# Fitting a nanobody to the helical face of a glutathione S-transferase family protein

A surface that mixes nonpolar and charged side chains poses a problem: a binder must cover the oily patches without stranding polar groups away from water. Here that surface belongs to a glutathione S-transferase family protein from Pseudomonadota, possibly a single domain of it, and the binder is a 114-residue nanobody. Every structure and binding outcome below is computed, and nothing has been measured.

Target sequence: MIDRRIEAEGFASVMEAIRNTVAGLKDCAIAGPHSYAQIQDLIARSKQRVANFYSDLEQSLKTSAYVAGKGFSVADITTLVTIDFAINAISMPIPETAEAVKTWYAKVAARPSSQA

Starting nanobody: DVQLQESGGGLVQAGGSLRLSCAASGSVDSFILMGWWRQAPGKEREFVARIDMLGFTKLADSVKGRFTISIDSAENTLALQMNRLKPEDTAVYYCFAASDSQYWGQGTQVTVSS

This is the structural model for those sequences.
Amino acid sequence: MIDRRIEAEGFASVMEAIRNTVAGLKDCAIAGPHSYAQIQDLIARSKQRVANFYSDLEQSLKTSAYVAGKGFSVADITTLVTIDFAINAISMPIPETAEAVKTWYAKVAARPSSQA
Amino acid sequence: DVQLQESGGGLVQAGGSLRLSCAASGSVDSFILMGWWRQAPGKEREFVARIDMLGFTKLADSVKGRFTISIDSAENTLALQMNRLKPEDTAVYYCFAASDSQYWGQGTQVTVSS
């Protein structure tokens, strides 16, 4: 059974930070038809969650070639997108100590399937 | 949960055009990102195009100048206009949307004949 919880938590954390940070999302901090004010204090907790996501992903990738197991899958694509948003939208690059994540990122980002 | 439903696939001759649509059960304006990915037989699923909530688009190099991605807020759909189609564009095309979760459609077949 493939554990997708790390991937899902990472994405949720990055999106929470983005939606509360980006000025264009004023009053749209939660997706949907209703208005929600951005919460500045939540950004810090969201970034803490993103840091934990990097740590959890690092441990998983030490023993797994890809996010969902032995082969490349949509889970790698969605995780790559998550990390690209973390880097570009909330200035949270892959930690220097996350060697397995960095190695995986270089491998996955070089694939034509991942040129997002 | 959000449901994505693709339509507009089919058989077309090389040089022709198709327009894919993706209907979402929630508002398309509520997503941070929507996009299209495709999978040809025997190949990995690959990126085609995306549009983010600020209106910025990105297309794969292989489709630049031929494909256009857009959101139609009035119809509540994501669209992919595909022009000057080539046999190499033959694939199942998947709609993707991201908000607080990530969602994939079931795919629609596009077949480009010589």
């Amino acid at each position: 059974m493939i554990d997708r919880r790390i991937e899902a938590e990472g994405f949720a954390s990055v999106m929470e930070a983005i939606r509360n940070t980006v000025a264009g999302l004023k009053d749209c901090a939660i997706a949907g038809p209703h208005s929600y004010a951005q919460i500045q204090d939540l950004i810090a907790r969201s970034k803490q969650r993103v840091a934990n996501f990097y740590s959890d992903l690092e441990q998983s990738l030490k023993t797994s070639a890809y996010v969902a197991g032995k082969g490349f899958s949509v889970a790698d694509i969605t995780t790559l997108v998550t990390i690209d948003f973390a880097i570009n939208a909330i200035s949270m690059p892959i930690p220097e100590t996350a060697e397995a994540v960095k190695t995986w990122y270089a491998k996955v980002a070089a694939r034509p399937s991942s040129q997002a | 949960d959000v449901q994505l439903q693709e339509s507009g696939g089919g058989l077309v001759q090389a040089g022709g055009s198709l327009r894919l649509s993706c209907a979402a059960s929630g508002s398309v304006d509520s997503f941070i990102l929507m996009g299209w990915w495709r999978q040809a037989p025997g190949k990995e699923r690959e990126f085609v195009a995306r549009i983010d909530m600020l209106g910025f688009t990105k297309l794969a190099d292989s489709v630049k100048g031929r494909f256009t991605i857009s959101i139609d807020s009035a119809e509540n759909t994501l669209a992919l206009q595909m022009n000057r189609l080539k046999p190499e564009d033959t694939a199942v095309y998947y709609c993707f949307a991201a908000s607080d979760s990530q969602y994939w459609g079931q795919g629609t077949q596009v077949t480009v004949s010589s």

Numbering runs sequentially along each chain, with no antibody scheme applied. At the start, CDR1 meets target Met15, Arg19 and Phe85, CDR2 reaches target Leu25 and Ala116, and CDR3 lies against target Phe11 and Thr78. The framework covers target Val74, Ile77 and the C-terminal tail. Each step makes one or more swaps in the parent sequence, meaning the best design so far, and is compared with it.

## CDR2 beside target Leu25

Step 1, Met53→Leu, is predicted to boost binding. Methionine rests against target Leu25, whereas the shorter, branched leucine only grazes it. New packing appears elsewhere, with binder Phe47 on target Ser113 and binder Phe96 and Gln102 on target Val81. The benefit may therefore lie in how the rest of the nanobody settles. Leu53 joins the parent sequence.

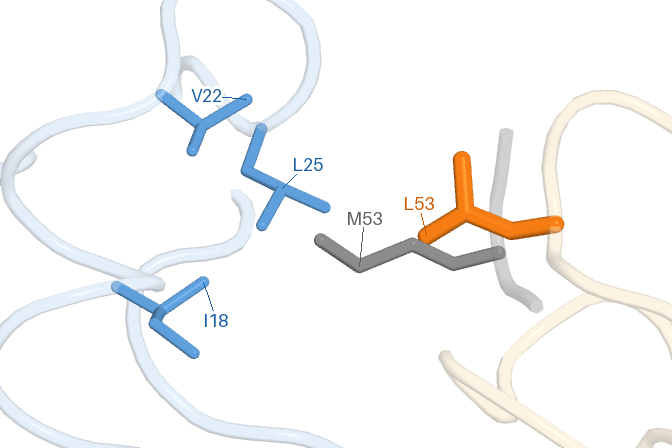
Met53→Leu, with the old side chain in gray, the new one in orange, and target Ile18, Val22 and Leu25 in blue. Here and below, any dashes link polar atoms that lie close in one sampled model; the description keeps to bonds found in a majority of the models.

## CDR3 and CDR1 around target Phe11 and Met15

Step 2, Leu53→Met/Ser101→Arg/Gln102→Gly, comes out far behind in the prediction. In the parent sequence, Ser101 skims target Phe11, while Gln102 packs against target Phe11, Thr78 and Val81 and hydrogen-bonds to Thr82 and the Thr78 backbone. The variant has no reliable docked arrangement, so its contacts cannot be read, and the loss cannot be pinned on one swap.

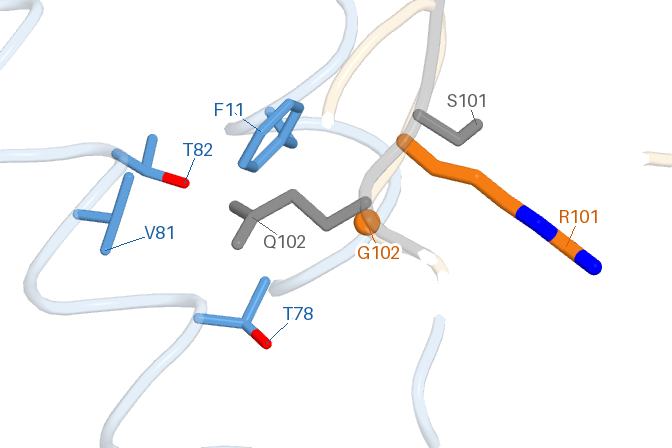
Gln102→Gly and Ser101→Arg near target Phe11, Thr78, Val81 and Thr82.

In step 3, Asp100→Trp is predicted to diminish binding greatly. Aspartate lies at the fringe of target Phe11, Met15 and Ala31. An indole ring might seem suited to these nonpolar neighbors, yet the variant cannot be placed with confidence. Perhaps this loop position, being little buried, prefers a polar side chain.

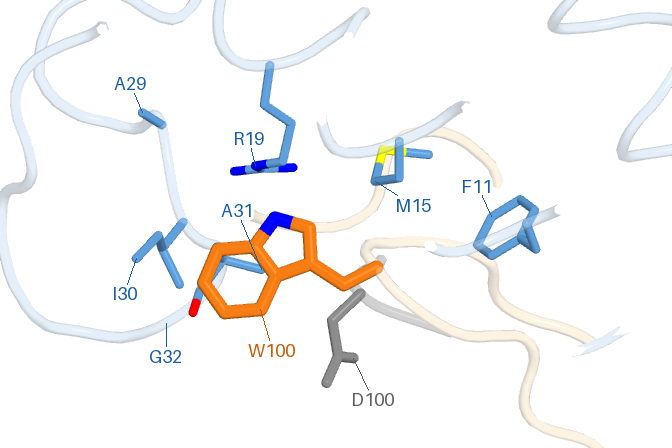
Asp100→Trp laid onto the earlier pose, near target Phe11, Met15, Arg19 and Ala31.

Step 4 combines Ile32→Met/Ser99→Leu/Ser101→Val, and predicted binding falls sharply. Ile32 sits against target Met15 and Phe85, while both serines only brush the target. With the swaps, no dependable complex emerges. Making CDR3 greasier does not pay off in this combination, though the individual effects are unknown.

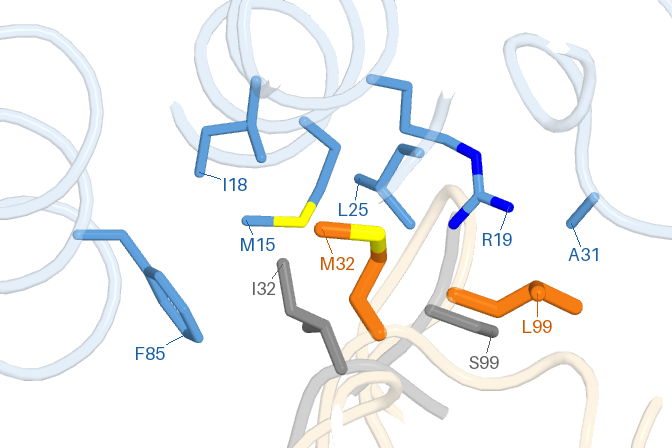
Ile32→Met and Ser99→Leu with target Met15, Ile18, Arg19, Ala31 and Phe85.

Ile32→Thr, step 5, comes out behind in the prediction. Threonine keeps the contacts with target Met15 and Phe85 and adds a hydrogen bond to target Arg19. That bond probably fails to repay the cost of putting a smaller, polar group against nonpolar partners.

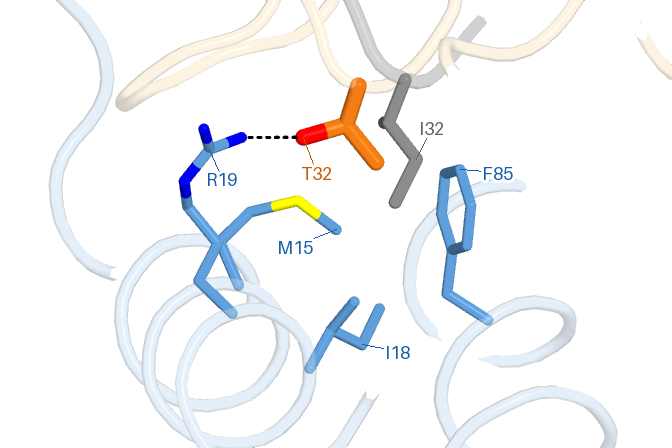
Ile32→Thr among target Met15, Ile18, Arg19 and Phe85.

With Asp100→Val in step 6, the prediction puts the design far behind. Aspartate's glancing contacts with target Phe11, Met15 and Ala31 give way to an uncertain placement of the whole nanobody. Both a small and a large hydrophobic residue have now fared badly here, which points more to lost polarity than to size.

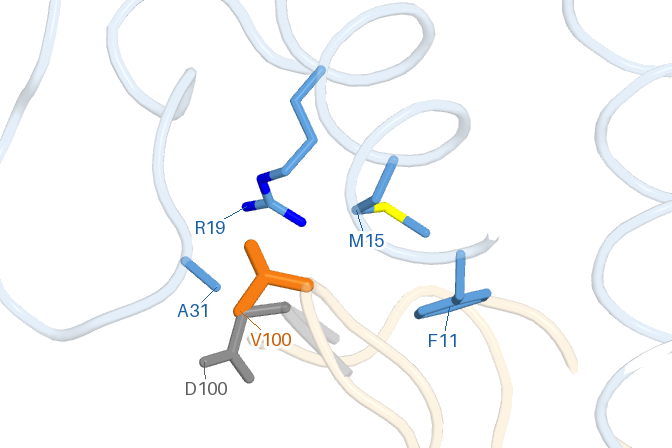
Asp100→Val laid onto the earlier pose, beside target Phe11, Met15, Arg19 and Ala31.

## CDR2 at the target's tail

Step 7, Lys58→Phe, is predicted to diminish binding by a wide margin. Lysine makes only marginal contact with target Gln115, and the phenylalanine variant yields no trustworthy pose. A flexible, charged side chain may suit this edge near the target's C-terminus better than a ring, but so light a contact does not explain the size of the loss.

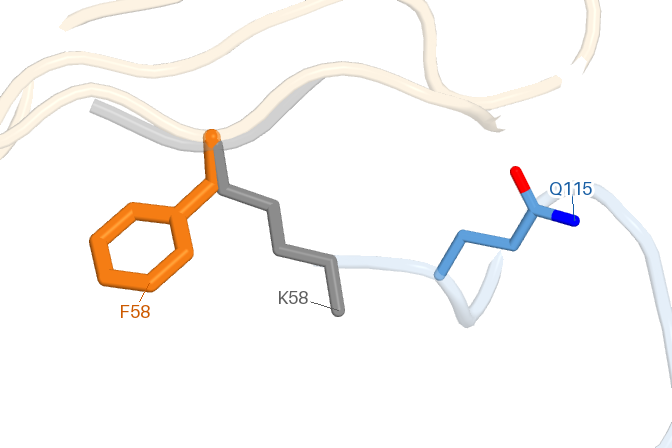
Lys58→Phe laid onto the earlier pose, next to target Gln115.

## CDR3 between target Phe11 and Thr78

Step 8 makes Ser101→Asn and comes out behind in the prediction. Both residues are polar, and both merely graze target Phe11. The contacts offer no explanation, although the loop may accommodate the smaller serine more easily.

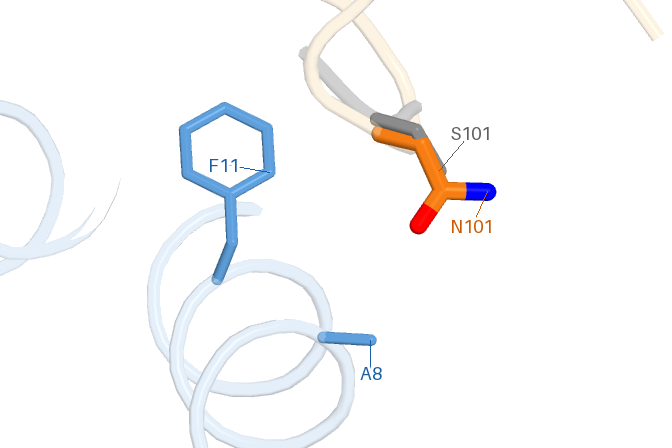
Ser101→Asn beside target Ala8 and Phe11.

In step 9, Ser99→Gly comes out ahead in the prediction. Serine lightly touches target Phe11, Met15 and Ala31. Glycine stays at the edge of Phe11 and Met15, and binder Arg45 loses its packing against target Val74, so these changes do not account for the gain. Glycine permits backbone angles that other residues resist, which may relax CDR3. The parent sequence now carries Leu53 and Gly99.

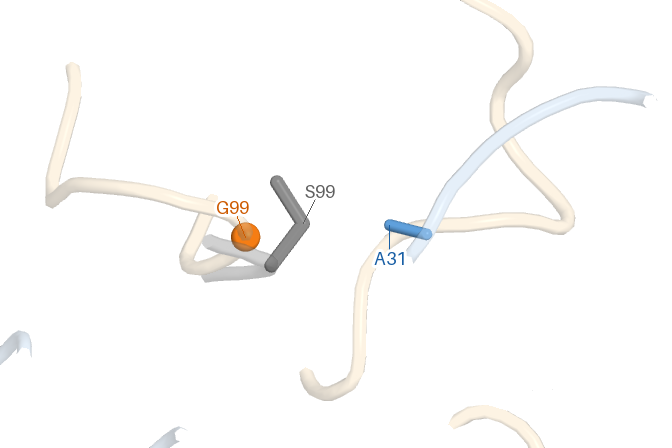
Ser99→Gly near target Ala31.

Gln102→Gly alone, step 10, is predicted to diminish binding strongly. Glutamine's packing against target Phe11, Thr78 and Val81 and its hydrogen bonds to Thr78 and Thr82 shrink to a faint touch on Thr78. Binder Trp104 also leaves that threonine. Binder Phe47 and Lys58 pick up target Ala116, apparently too little to compensate. In this pose, glutamine seems to serve both the nonpolar and the polar groups of the helix.

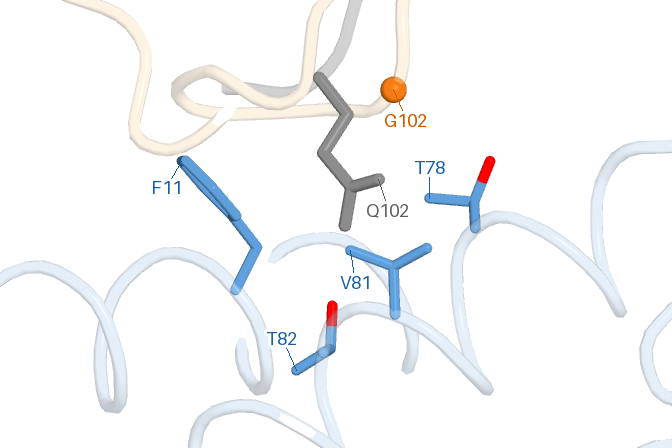
Gln102→Gly facing target Phe11, Thr78, Val81 and Thr82.

Step 11, Ser30→Pro/Ala98→Lys/Gln102→Ser, lands far behind in the prediction. In the parent sequence, Ser30 touches target Ala31 and hydrogen-bonds through its backbone to target Arg19, while Ala98 rests on target Phe11. No credible pose is found for the variant. Proline restricts the backbone, lysine brings charge to a nonpolar contact, and serine lacks glutamine's reach, so any of them could contribute.

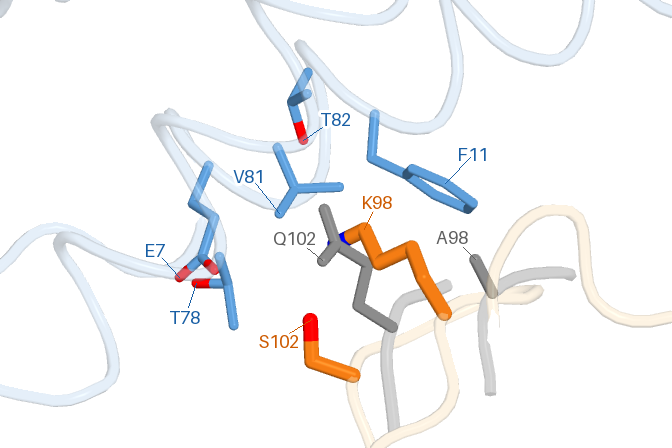
Gln102→Ser and Ala98→Lys with target Glu7, Phe11, Thr78, Val81 and Thr82.

Step 12 isolates Ser101→Arg, and predicted binding drops steeply. Serine hardly reaches target Phe11, yet with arginine the complex can no longer be modelled confidently. Together with the milder loss for asparagine, this suggests that position 101 needs to stay small.

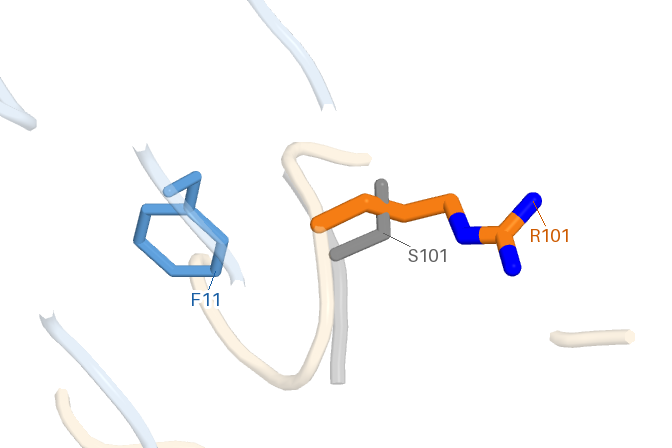
Ser101→Arg laid onto the earlier pose, beside target Phe11.

## The nonpolar patch around target Met15, Val81 and Phe85

Step 13, Ile32→Leu, is predicted to diminish binding. Both isomers pack against target Met15, Ile18 and Phe85. Farther away, binder Arg45 regains target Val74, binder Phe47 trades target Ser114 for Ala116, and binder Arg50 also meets that alanine. These contacts give no clear cause, but isoleucine's branching may fit this particular pose better.

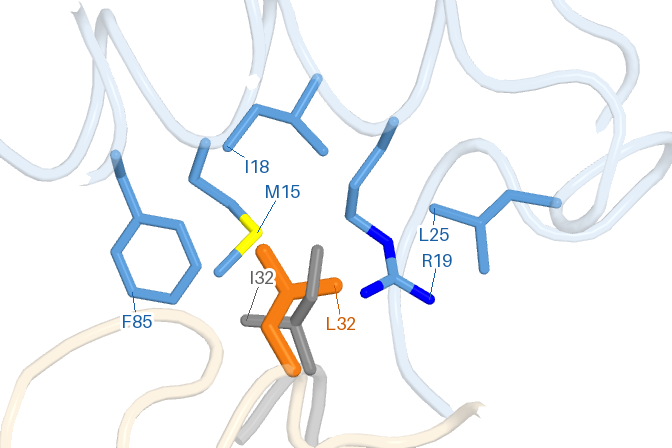
Ile32→Leu among target Met15, Ile18, Arg19, Leu25 and Phe85.

The prediction for step 14, Gly99→Glu, places it far behind. Where glycine skirts target Phe11 and Met15, glutamate packs against target Ala31. Binder Arg45 gains target Val74, but binder Ile32 loses target Ile18. Since glycine outperforms serine and glutamate does much worse, a side chain here probably disturbs the loop's fit, and a charge beside nonpolar residues may add to the cost.

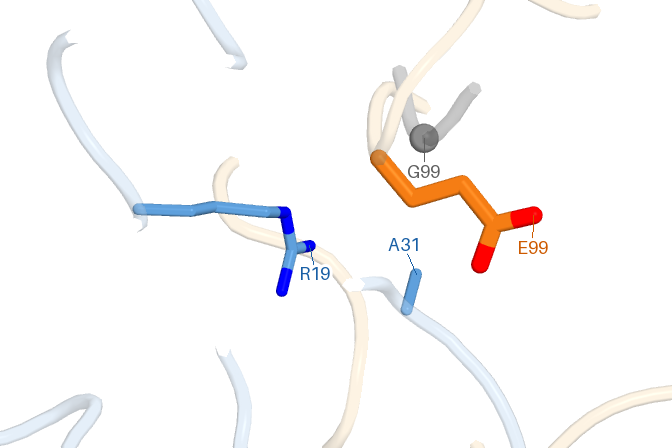
Gly99→Glu near target Arg19 and Ala31.

Step 15 combines Ile32→Leu/Asp100→Arg/Gln102→Gly and is predicted to boost binding greatly. The nanobody shifts on the target. Leu32 keeps target Met15 and Phe85, gives up Ile18, and reaches Phe11, Val81 and Thr82. Arg100 lies against target Ala8 and Phe11, where aspartate only grazed the ring, and Gly102 hydrogen-bonds through its backbone to target Thr78.

The neighbors move too. Binder Leu33 passes from target Phe85 to Val81, the backbone of binder Asp29 bonds to target Arg19, and binder Trp37 meets target Ser113. Binder Glu44 and Arg45 release target Phe72 and Ile77, respectively.

Leu32 and Gly102 each lose alone, so their value depends on context. Removing glutamine plausibly frees the surface that leucine now occupies, while arginine offers a long stem for packing and a tip that can stay hydrated. Arg100 is never tried alone, and the credit belongs to the combination. All three swaps enter the parent sequence.

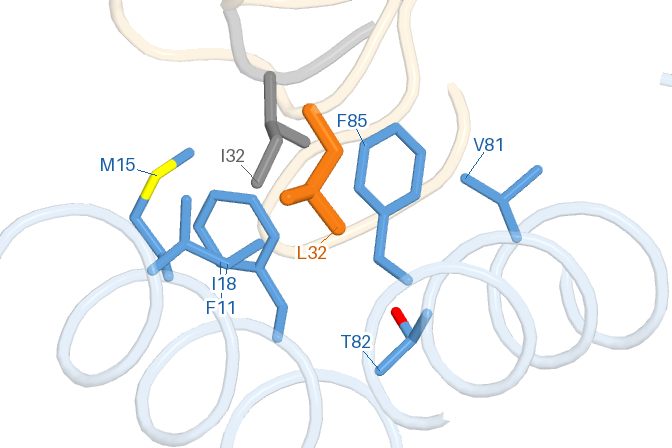
Ile32→Leu, with the old binder laid onto the new pose, among target Phe11, Met15, Ile18, Val81, Thr82 and Phe85.

Ala98→Ile, step 16, comes out far behind in the prediction. Alanine touches target Val81, and isoleucine extends to Phe11, Met15 and Phe85 as well. Binder Leu32, Leu33 and Leu53 gain target Ile18, Phe85 and Leu25, respectively. However, Leu32 and Leu33 both lose target Val81, and binder Asp29 loses its bond to target Arg19. The extra bulk seems to wedge CDR1 out of place.

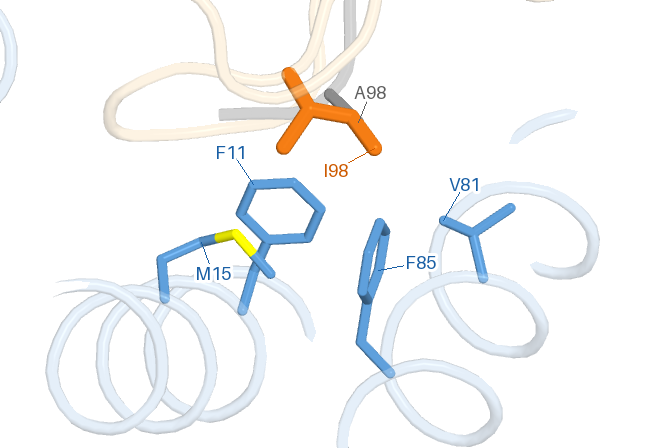
Ala98→Ile, with the old binder laid onto the new pose, against target Phe11, Met15, Val81 and Phe85.

## CDR2 along the loop at target Val22

In step 17, Leu54→Tyr is predicted to diminish binding substantially. Leucine nestles against target Val22 and Leu25, whereas tyrosine only brushes Val22 and Gly24. The pose shifts: binder Leu32 trades target Phe11 and Val81 for Ile18, and target Arg19 bonds to the backbone of binder Ser30 instead of Asp29. A long, flat ring probably fits this aliphatic patch poorly, and the parent sequence keeps Leu54.

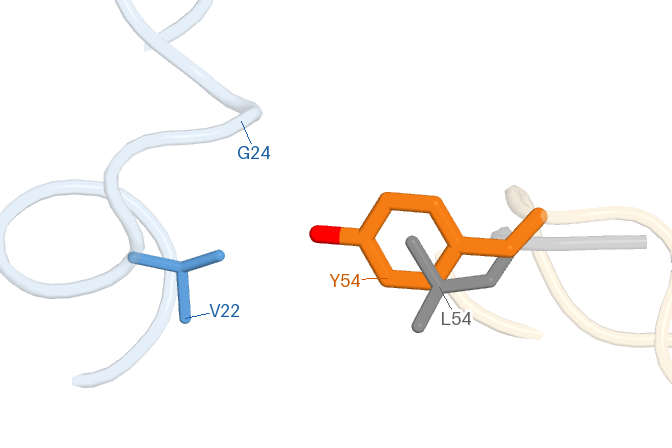
Leu54→Tyr, with the old binder laid onto the new pose, beside target Val22 and Gly24.

## The interface as a whole

The best design is that of step 15, which carries Ile32→Leu/Met53→Leu/Ser99→Gly/Asp100→Arg/Gln102→Gly. It comes out far ahead of the starting nanobody in the prediction, with a confidently modelled interface.

Final nanobody: DVQLQESGGGLVQAGGSLRLSCAASGSVDSFLLMGWWRQAPGKEREFVARIDLLGFTKLADSVKGRFTISIDSAENTLALQMNRLKPEDTAVYYCFAAGRSGYWGQGTQVTVSS

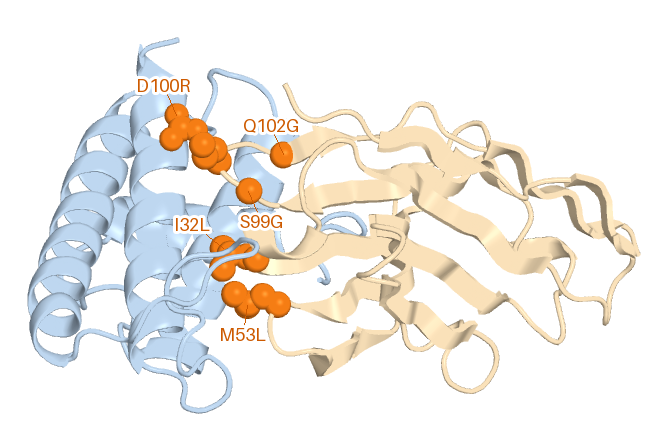
The whole final complex, with the target in pale blue, the binder in pale orange, and side chains that differ from the start as orange spheres.

The predictions favor aliphatic side chains of moderate size over the target's nonpolar center of Phe11, Met15, Val81 and Phe85. Binder Leu32 spans it, helped by Leu33, Leu53 and a small Ala98, while Leu54 covers target Val22 and Leu25. Binder Phe96 and Trp104 cover target Val74 and Ile77, and the framework holds the tail through backbone hydrogen bonds and a salt bridge from binder Glu44 to target Arg111, though no swap tests these supporting contacts.

In CDR3, they favor glycine at 99, serine at 101, and Arg100 with Gly102 as a set with Leu32. Without those partners, position 102 does much better as glutamine. They disfavor added bulk at 98, 99 and 101, hydrophobic replacements at 100, threonine at 32, and the aromatic rings tried at 54 and 58. On this surface, an added contact is not enough by itself to improve predicted binding: each side chain must also let the neighboring loops sit closely against the helices.